This guide concerns a minibinder, a small designed protein of 93 residues, and its target, a bacterial dTDP-glucose 4,6-dehydratase, an enzyme that removes water from a sugar nucleotide. Every pose and every effect on binding described here is computed; none has been measured.

Target sequence: MEFVRKYGLDARIVRIFNTYGPRTDPADGRVVPNFVLRALRGEPLVIYGDGRQTRSLCYVSDMVRGLRLAMERDGLAGEVINLGNPDERSILELARLILELTGSPSTITFAPPRPDDPVRRCPDIAKARRLLGWEPAVSLLDGLRLTIAYFAETLDHAPAAGE

Starting design: MARRRRRLSEEQFEALKELAAENFDDESDESPGILRLPGGAILMIIADDEARVYRLRLYPGDFDIDDPDMEELHESSSLEAIFEALRRFLDRR

Co-folded model of the target and the binder:
């Protein structure tokens, strides 16, 4: 019974920050799919609080590319690497941009703030830049266009389900 | 296509558990721990920050971003149970 020196263990941790896009499982980007779907349905976009809270949103293709680099690259044993987009946008800015891009007649409404809603979450991605040569490449504008196109097509082809 | 499973020392398991546990926090949405194995397989520990549920996943070859072959080896609210499952997988049974 013998174990190879380097332990044969090549472990790293990836911390995934707010991710959005057509599929949403790894990063729920709850605000983006909610606002997009409501805008496409002509329903009001609901902001909890005054909308000055921010999110740092990373498009899913950038996140997958970063994760692939973190899995493939040698020399990362014991590293913890943040993946995300440090471009902060307020929830109000996000809502307005989605209404503009969808051409939706939806209104913006406000509800009382949630007690646990984070004010901001902005990843420091300096390590990802240094160790992976990675940074997000998809702008919020372009990522939202792609996300909206996906949900619009999905709604057009969905069965007549009462949602 | 040789499978390579190696027993881990207690110190290695403690270090791996500590690395994974230090990254379960509410600052990120998800904190996958990625263990690269000899032969190209990948073991991944996924931590869900809301439910504090952990998942142990096996990717039998290099990760395929479009269509990964993945097997869910274990799921538990206990990180200890995840590491016991990991140990069993790495040990020959």
């Amino acid at each position: 019974m013998e174990f190879v020196r380097k332990y044969g263990l090549d472990a790293r941790i990836v911390r995934i920050f707010n991710t959005y896009g057509p599929r949403t499982d790894p990063a729920d980007g709850r605000v983006v799919p909610n606002f997009v779907l409501r805008a496409l349905r002509g329903e009001p976009l609901v902001i909890y609080g005054d909308g000055r809270q921010t999110r740092s949103l990373c498009y899913v293709s950038d996140m997958v590319r970063g994760l692939r680099l973190a899995m493939e690259r040698d020399g990362l044993a014991g590293e913890v690497i943040n993946l995300g987009n440090p471009d902060e946008r307020s929830i109000l800015e996000l809502a307005r941009l989605i209404l503009e891009l969808t051409g939706s007649p939806s209104t913006i409404t406000f509800a009382p703030p949630r007690p646990d809603d984070p004010v901001r979450r902005c990843p420091d991605i300096a390590k990802a830049r240094r160790l992976l040569g990675w940074e997000p490449a998809v702008s919020l504008l372009d990522g939202l266009r792609l996300t909206i196109a996906y949900f619009a097509e999905t709604l057009d082809h969905a069965p007549a389900a009462g949602e | 296509m040789a499978r390579r499973r190696r027993r881990l020392s207690e110190e290695q398991f403690e270090a791996l558990k500590e690395l994974a546990a230090e990254n379960f926090d509410d600052e990120s949405d998800e904190s996958p721990g990625i263990l690269r194995l000899p032969g190209g397989a990948i073991l991944m520990i996924i931590a869900d920050d809301e439910a504090r549920v952990y998942r142990l996943r096996l990717y039998p070859g290099d990760f395929d971003i479009d269509d990964p072959d993945m097997e869910e080896l274990h799921e538990s609210s206990s990180l200890e149970a995840i590491f016991e499952a990991l140990r069993r997988f790495l040990d020959r049974r």

The starting design lies along an edge strand of the target, A11 to F17. Its own first strand, D29 to R36, runs beside that edge and extends the sheet through backbone hydrogen bonds to D10, R12, V14 and I16. On one side, the binder's helix 1 rests L8, Q12, L19 and N23 against Y7, L9, A11, I13 and V80 of the target. On the other, binder residues I42, M44, F63 and I65 approach the target helix that carries R68 and M71. Charge matters too: binder D25 and E27 pair with target R15, while binder R36 pairs with target D10 and D74. In each round, mutations are made to the best design so far, called the template.

## Round 1: Q12S and L16Q

What's the verdict on Q12S together with L16Q, two mutations in the binder's helix 1?

Result: Unfavourable, with much weaker predicted binding. The template stays as it is. In the template, Q12 lies against target Y7 and L9, and L16 just reaches A11. With S12 and Q16, the model finds no dependable way to dock the pair. A likely reason is that the helix loses side-chain bulk at 12 and greasy surface at 16, but the two changes come together, so neither can be blamed alone.

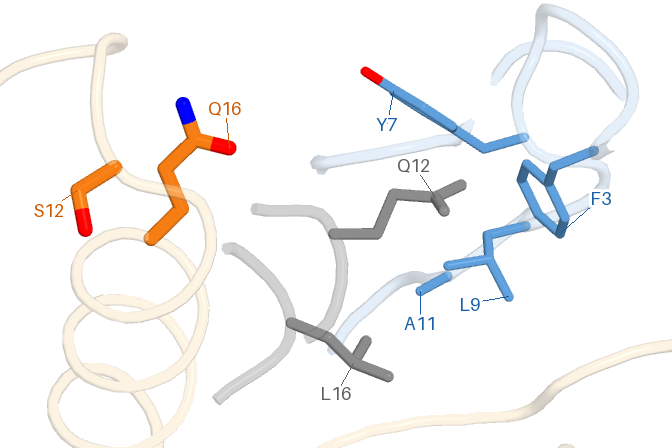
Q12S and L16Q laid onto the template's pose, with the old side chains gray, the new ones orange and target residues F3, Y7, L9 and A11 blue. These views use one predicted model apiece and draw its polar contacts as dashes; only those that persist from model to model count as bonds in the text.

## Round 2: S9G and R36A

Please excuse the basic question, but what do S9G, near the start of helix 1, and R36A, at the end of the first strand, do to affinity for the target?

Result: They reduce it, by a large predicted margin, and the template is kept. S9 has no lasting contact with the target. R36 has many: salt bridges to D10 and D74, side-chain hydrogen bonds to the backbone of E72 and R73, and a backbone pairing with D10. Alanine cannot carry the charge, which may explain the loss, though S9G is not ruled out. No reliable pose remains to inspect.

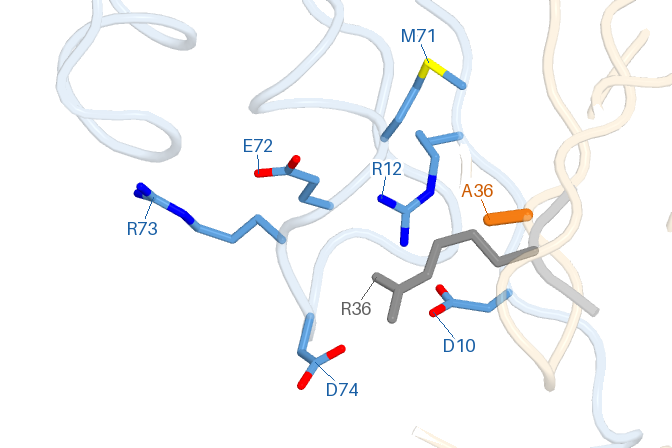
R36A laid onto the template's pose, with target residues D10, R12, M71, E72, R73 and D74.

## Round 3: S28A

Does the S28A variant, changed in the loop just before the first strand, enhance binding of the binder to the target?

Result: Yes, it is predicted to enhance binding, by a clear step, and S28A joins the template. Both S28 and A28 sit against target R15 and F17, so the contact partners don't change. Alanine simply lacks serine's polar hydroxyl, which may suit the neighbouring F17 better. Elsewhere, binder E50 now forms a salt bridge with target R30, which could also contribute.

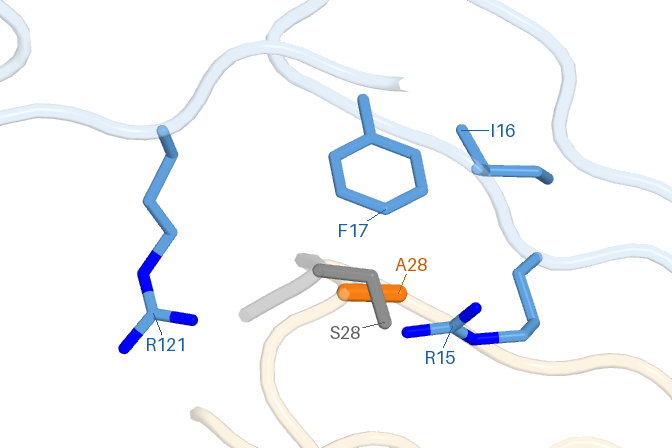
S28A, with target residues R15, I16, F17 and R121.

## Round 4: E27D and I34V

What do E27D, in the loop before the first strand, and I34V, within that strand, do to the strength of the complex?

Result: They weaken it, according to the prediction, and the template is unchanged. E27 forms salt bridges with target R15 and R121 and also touches F17. The shorter D27 keeps the link to R15 and its backbone hydrogen bond to R121, but loses the salt bridge to R121. V34 keeps the partners of I34, namely R12 and M71, with slightly less bulk. The shorter reach of D27 is one plausible cost; the pairing leaves the shares unknown.

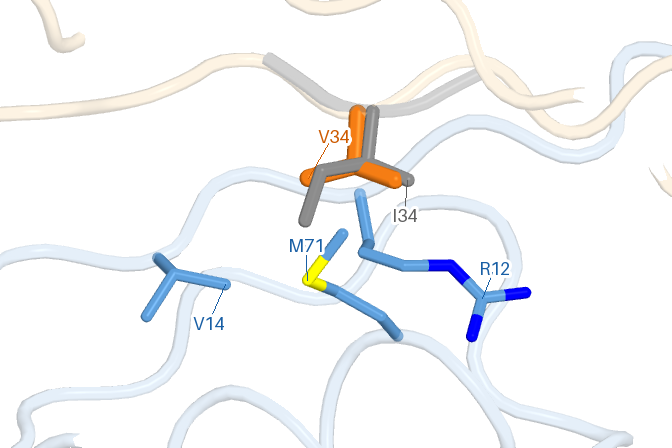
I34V, with target residues R12, V14 and M71.

## Round 5: L16V and R36A

What's the verdict on L16V in helix 1 combined with R36A in the first strand?

Result: Unfavourable, with far weaker predicted binding, so the template stands. L16 now rests on target L9, and R36 still holds D10 and D74 by charge. The double mutant trims the first and removes the charge of the second, and the model no longer settles on a pose. Losing the charge pairs is a reasonable suspect, but this round cannot separate it from the loss of bulk at 16.

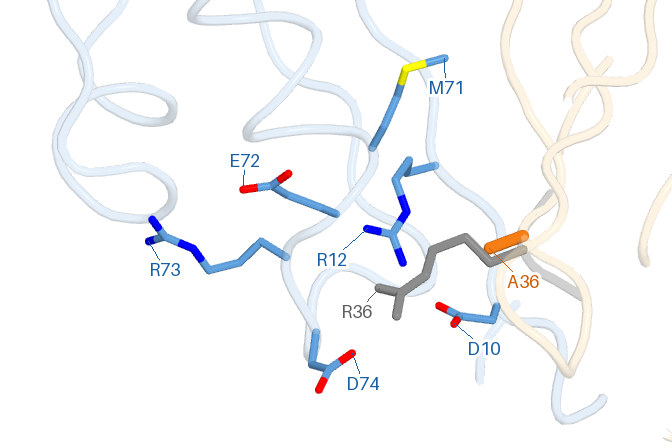
R36A laid onto the template's pose, with target residues D10, R12, M71, E72, R73 and D74.

## Round 6: R36L

Please excuse the basic question, but what does R36L, on its own, do to affinity for the target?

Result: It leaves it about the same, as predicted, and the template is not replaced. L36 gives up the salt bridges to D10 and D74 and rests on A11 instead. The whole binder shifts: Q12 leaves L9, N23 leaves V80 and A28 leaves R15, while E30 gains a salt bridge with R15 and contact with F17. These gains may offset the losses. Removing the arginine's charge is therefore not always costly in the model, provided the binder can resettle.

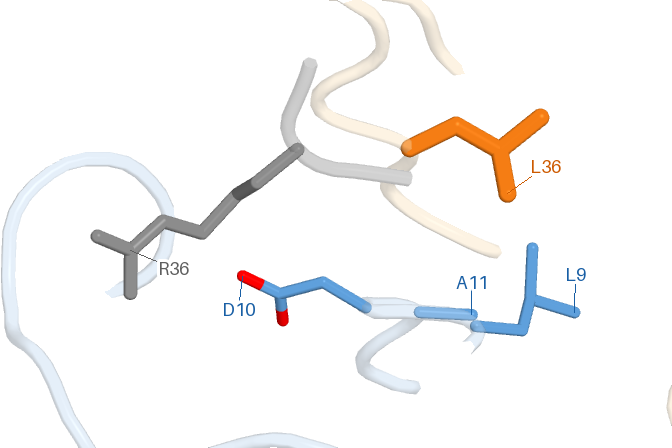
R36L, with the old binder laid onto the new pose and target residues L9, D10 and A11.

## Round 7: L16A and E27L

Does the variant with L16A in helix 1 and E27L in the following loop enhance binding of the binder to the target?

Result: No, it is predicted to reduce binding severely, and the template is retained. L16 covers target L9, and alanine would leave much of that contact empty. E27 pairs with the positive R15 and R121, and leucine has no charge to offer them. Either loss could matter, and the model gives no trustworthy pose from which to choose.

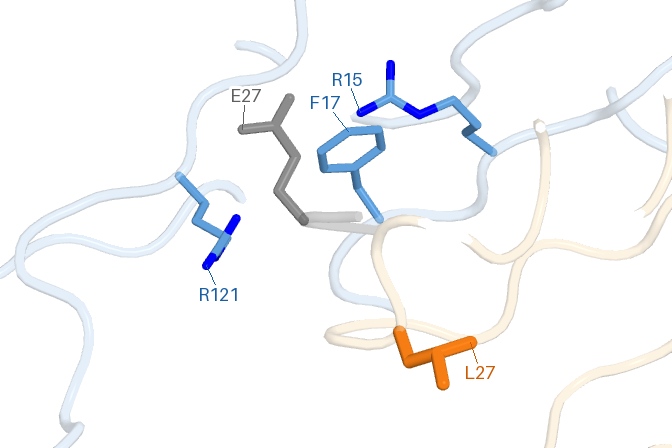
E27L laid onto the template's pose, with target residues R15, F17 and R121.

## Round 8: L35E and R36E

What do L35E and R36E, neighbours at the end of the first strand, do to the strength of the complex?

Result: They weaken it greatly in the prediction, and the template carries on. L35 touches target A11, while R36 pairs with the acidic D10 and D74. Glutamate at 36 would set negative charge near negative charge, a probable source of repulsion. Glutamate at 35 also swaps a greasy side chain for a charged one, so the blame may be shared. The docked arrangement is lost.

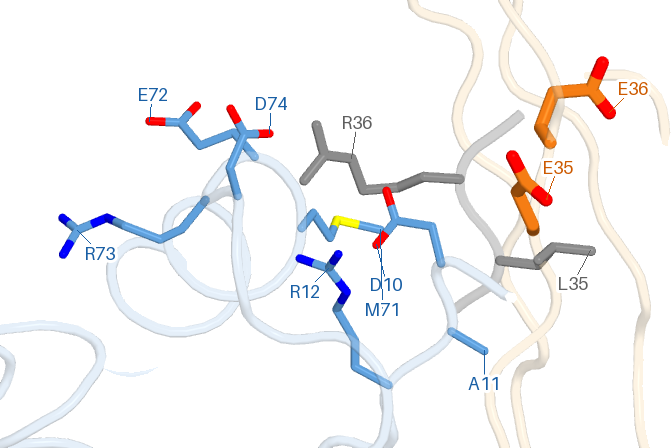
R36E and L35E laid onto the template's pose, with target residues D10, A11, R12, M71, E72, R73 and D74.

## Round 9: E14D and R36W

What's the verdict on E14D in helix 1 with R36W in the first strand?

Result: Unfavourable, with much weaker binding predicted, and the template holds. E14 has no lasting contact with the target, whereas R36 has its acidic partners and its hydrogen bond to the backbone of R73. Tryptophan is large but uncharged, so it cannot replace the salt bridges. That makes R36W the likelier culprit, though not a proven one, and no dependable pose survives.

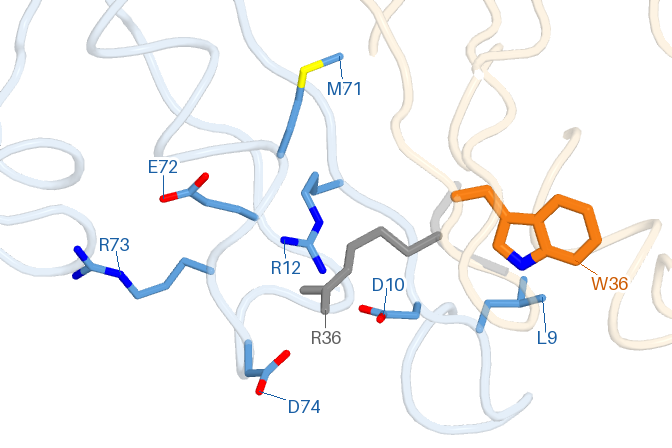
R36W laid onto the template's pose, with target residues L9, D10, R12, M71, E72, R73 and D74.

## Round 10: P32Y and E50F

Please excuse the basic question, but what do P32Y, mid-strand, and E50F, in a loop, do to affinity for the target?

Result: They raise it, by a large predicted margin, and both enter the template. Y32 keeps the backbone pairing with target V14 and lies against I16 and L67, where its aromatic ring probably adds greasy contact. F50 loses the salt bridge to target R30, but also removes a negative charge from beside target D28, which it now touches. The gain belongs to the pair, since neither is tested alone.

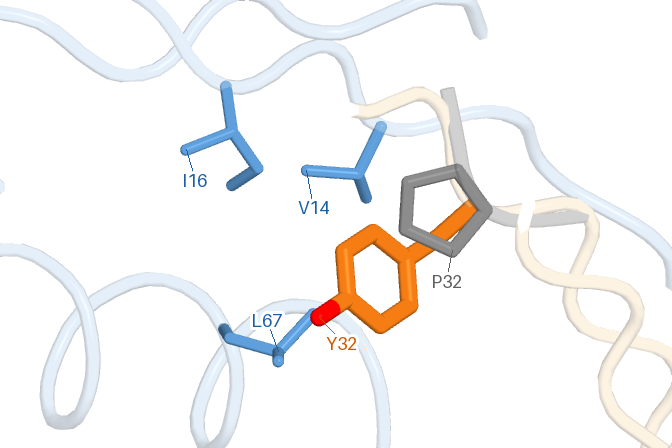
P32Y, with target residues V14, I16 and L67.

## Round 11: A28Y and R36Y

Does the variant with A28Y before the first strand and R36Y at its end enhance binding of the binder to the target?

Result: No, it is predicted to reduce binding by a wide margin, so the template remains. The contacts alone don't foretell this. Y28 touches both R15 and F17, and Y36 keeps the backbone pairing with D10 while reaching M71. What disappears is the charge pairing with D10 and D74, a possible cost, though R36L lost it without harm in a shifted pose. The bulk at 28 is equally open to suspicion.

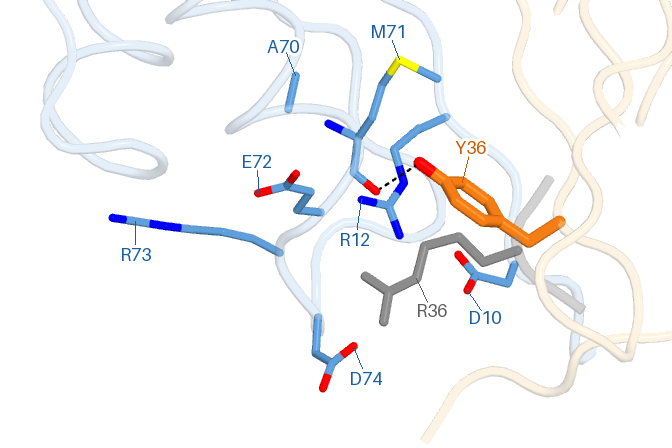
R36Y, with target residues D10, R12, A70, M71, E72, R73 and D74.

## Round 12: S31R

What does S31R, in the first strand, do to the strength of the complex?

Result: It weakens it, by a plain predicted step, and the template keeps S31. The serine only grazes target V14 and R15. The arginine lies against R15, so two positive side chains now sit together, which probably costs something. N23 also loses its backbone hydrogen bond to R15, while F50 gains contact with R30.

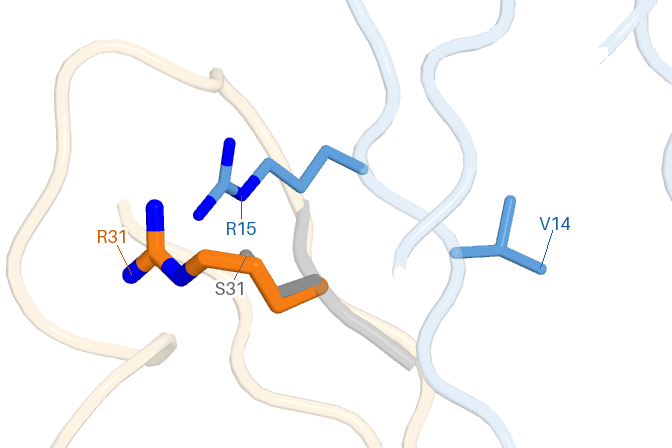
S31R, with target residues V14 and R15.

## Round 13: E27D

What's the verdict on E27D, made alone in the loop before the first strand?

Result: Neutral. Predicted binding is about unchanged, and the template keeps E27. In this template, E27 makes only slight contact with target F17 and R121, so there is little to lose. D27 forms a backbone hydrogen bond to R121, and elsewhere binder D64 pairs with target R68. Both side chains are acidic, which fits the small effect.

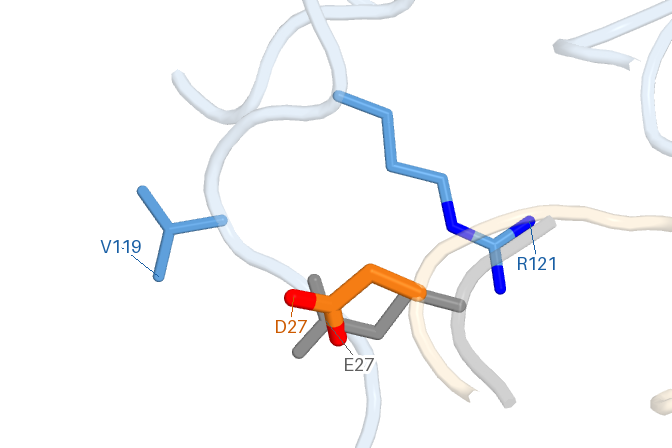
E27D, with target residues V119 and R121.

## Round 14: L8M and L19Y

Please excuse the basic question, but what do L8M, just ahead of helix 1, and L19Y, within it, do to affinity for the target?

Result: They leave it about where it was, in the prediction, and neither is carried forward. M8 has a looser hold on L9 than L8 does. Y19 reaches far more than L19, adding M1, A11, R12 and G78 to V4 and I13, plus side-chain hydrogen bonds to the backbone of I13 and E79. Why so many new contacts bring no gain is unclear; the weaker grip at 8 may offset them.

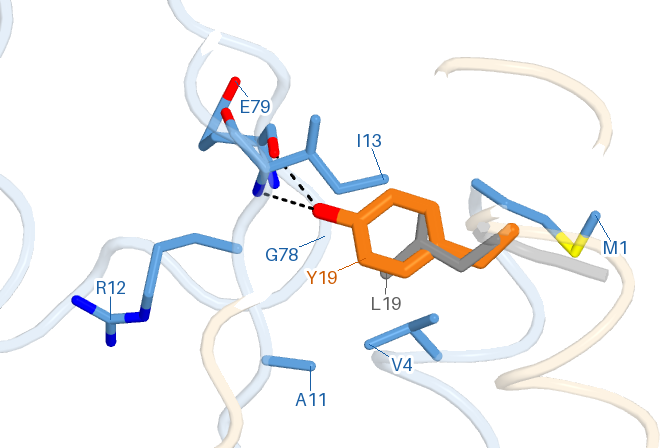
L19Y, with target residues M1, V4, A11, R12, I13, G78 and E79.

## Round 15: M44G

Does the M44G variant, changed in the binder's second strand, enhance binding of the binder to the target?

Result: No, predicted binding is essentially unaltered, and the template keeps M44. Glycine has no side chain to cover target M71, so that contact goes. Meanwhile D25 and E27 form salt bridges with R15, and D64 forms one with R68. These opposite-charge pairs may make up for the lost contact.

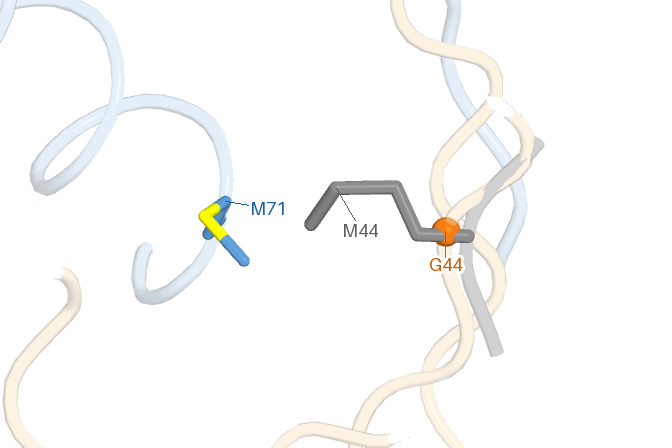
M44G, with target residue M71.

## Round 16: L19F and G33L

What do L19F in helix 1 and G33L in the first strand do to the strength of the complex?

Result: They strengthen it, by a clear predicted step, and both join the template. F19 spreads over M1, V4, A11, R12, I13, G78 and V80, while L33 settles on I13, which G33 only grazed. More greasy surface against a largely greasy patch is the likely reason. N23 gives up its contact with I13, and the two mutations' shares stay unknown.

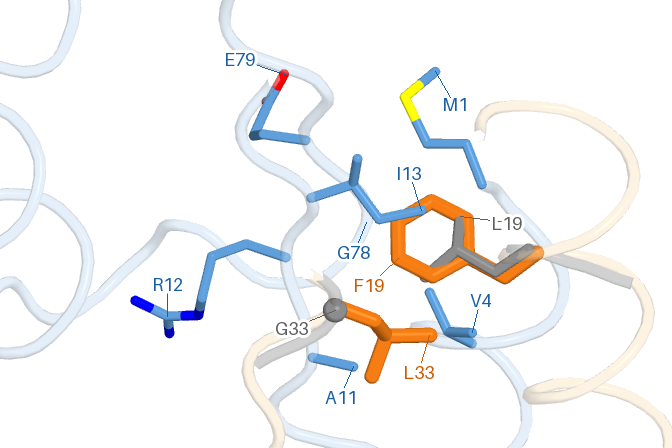
L19F and G33L, with target residues M1, V4, A11, R12, I13, G78 and E79.

## The final design

The best design overall carries S28A, P32Y, E50F, L19F and G33L, and is predicted to bind far better than the start.

Final design: MARRRRRLSEEQFEALKEFAAENFDDEADESYLILRLPGGAILMIIADDFARVYRLRLYPGDFDIDDPDMEELHESSSLEAIFEALRRFLDRR

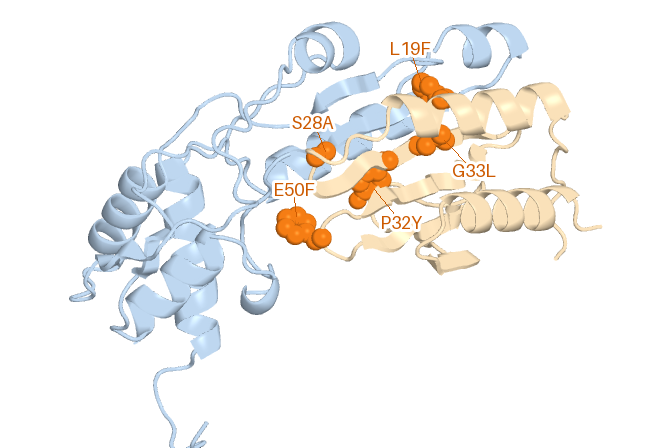
The whole final complex, with the target pale blue, the binder pale orange and the side chains that differ from the start as orange spheres.

## What this target wants from a binder

The predictions favor a strand running along the target's A11 to F17 edge, with greasy side chains on either side. At 19, a broad aromatic suits the patch around V4 and I13: phenylalanine came with a gain, tyrosine with no change, each beside another mutation. Leucine at 33 and tyrosine at 32 also came with gains, but in pairs. At 16, leucine is the safe choice, since glutamine, valine and alanine all appeared in failing pairs.

Position 28 wants something small: alanine beat serine on its own, and tyrosine came with a heavy loss in a pair. At 36, arginine matches the acidic D10 and D74. Alanine, glutamate, tryptophan and tyrosine there all accompanied large losses, yet leucine alone was tolerated, so the charge helps without being proven essential.

Near R15 and R121, acidic side chains fit and added positive charge is best avoided, as S31R suggests. Position 27 accepts aspartate in the later template, and 44 tolerates even glycine, so neither looks decisive. Contact counts alone are a poor guide: tyrosines at 28 and 36 touched plenty and still fared badly.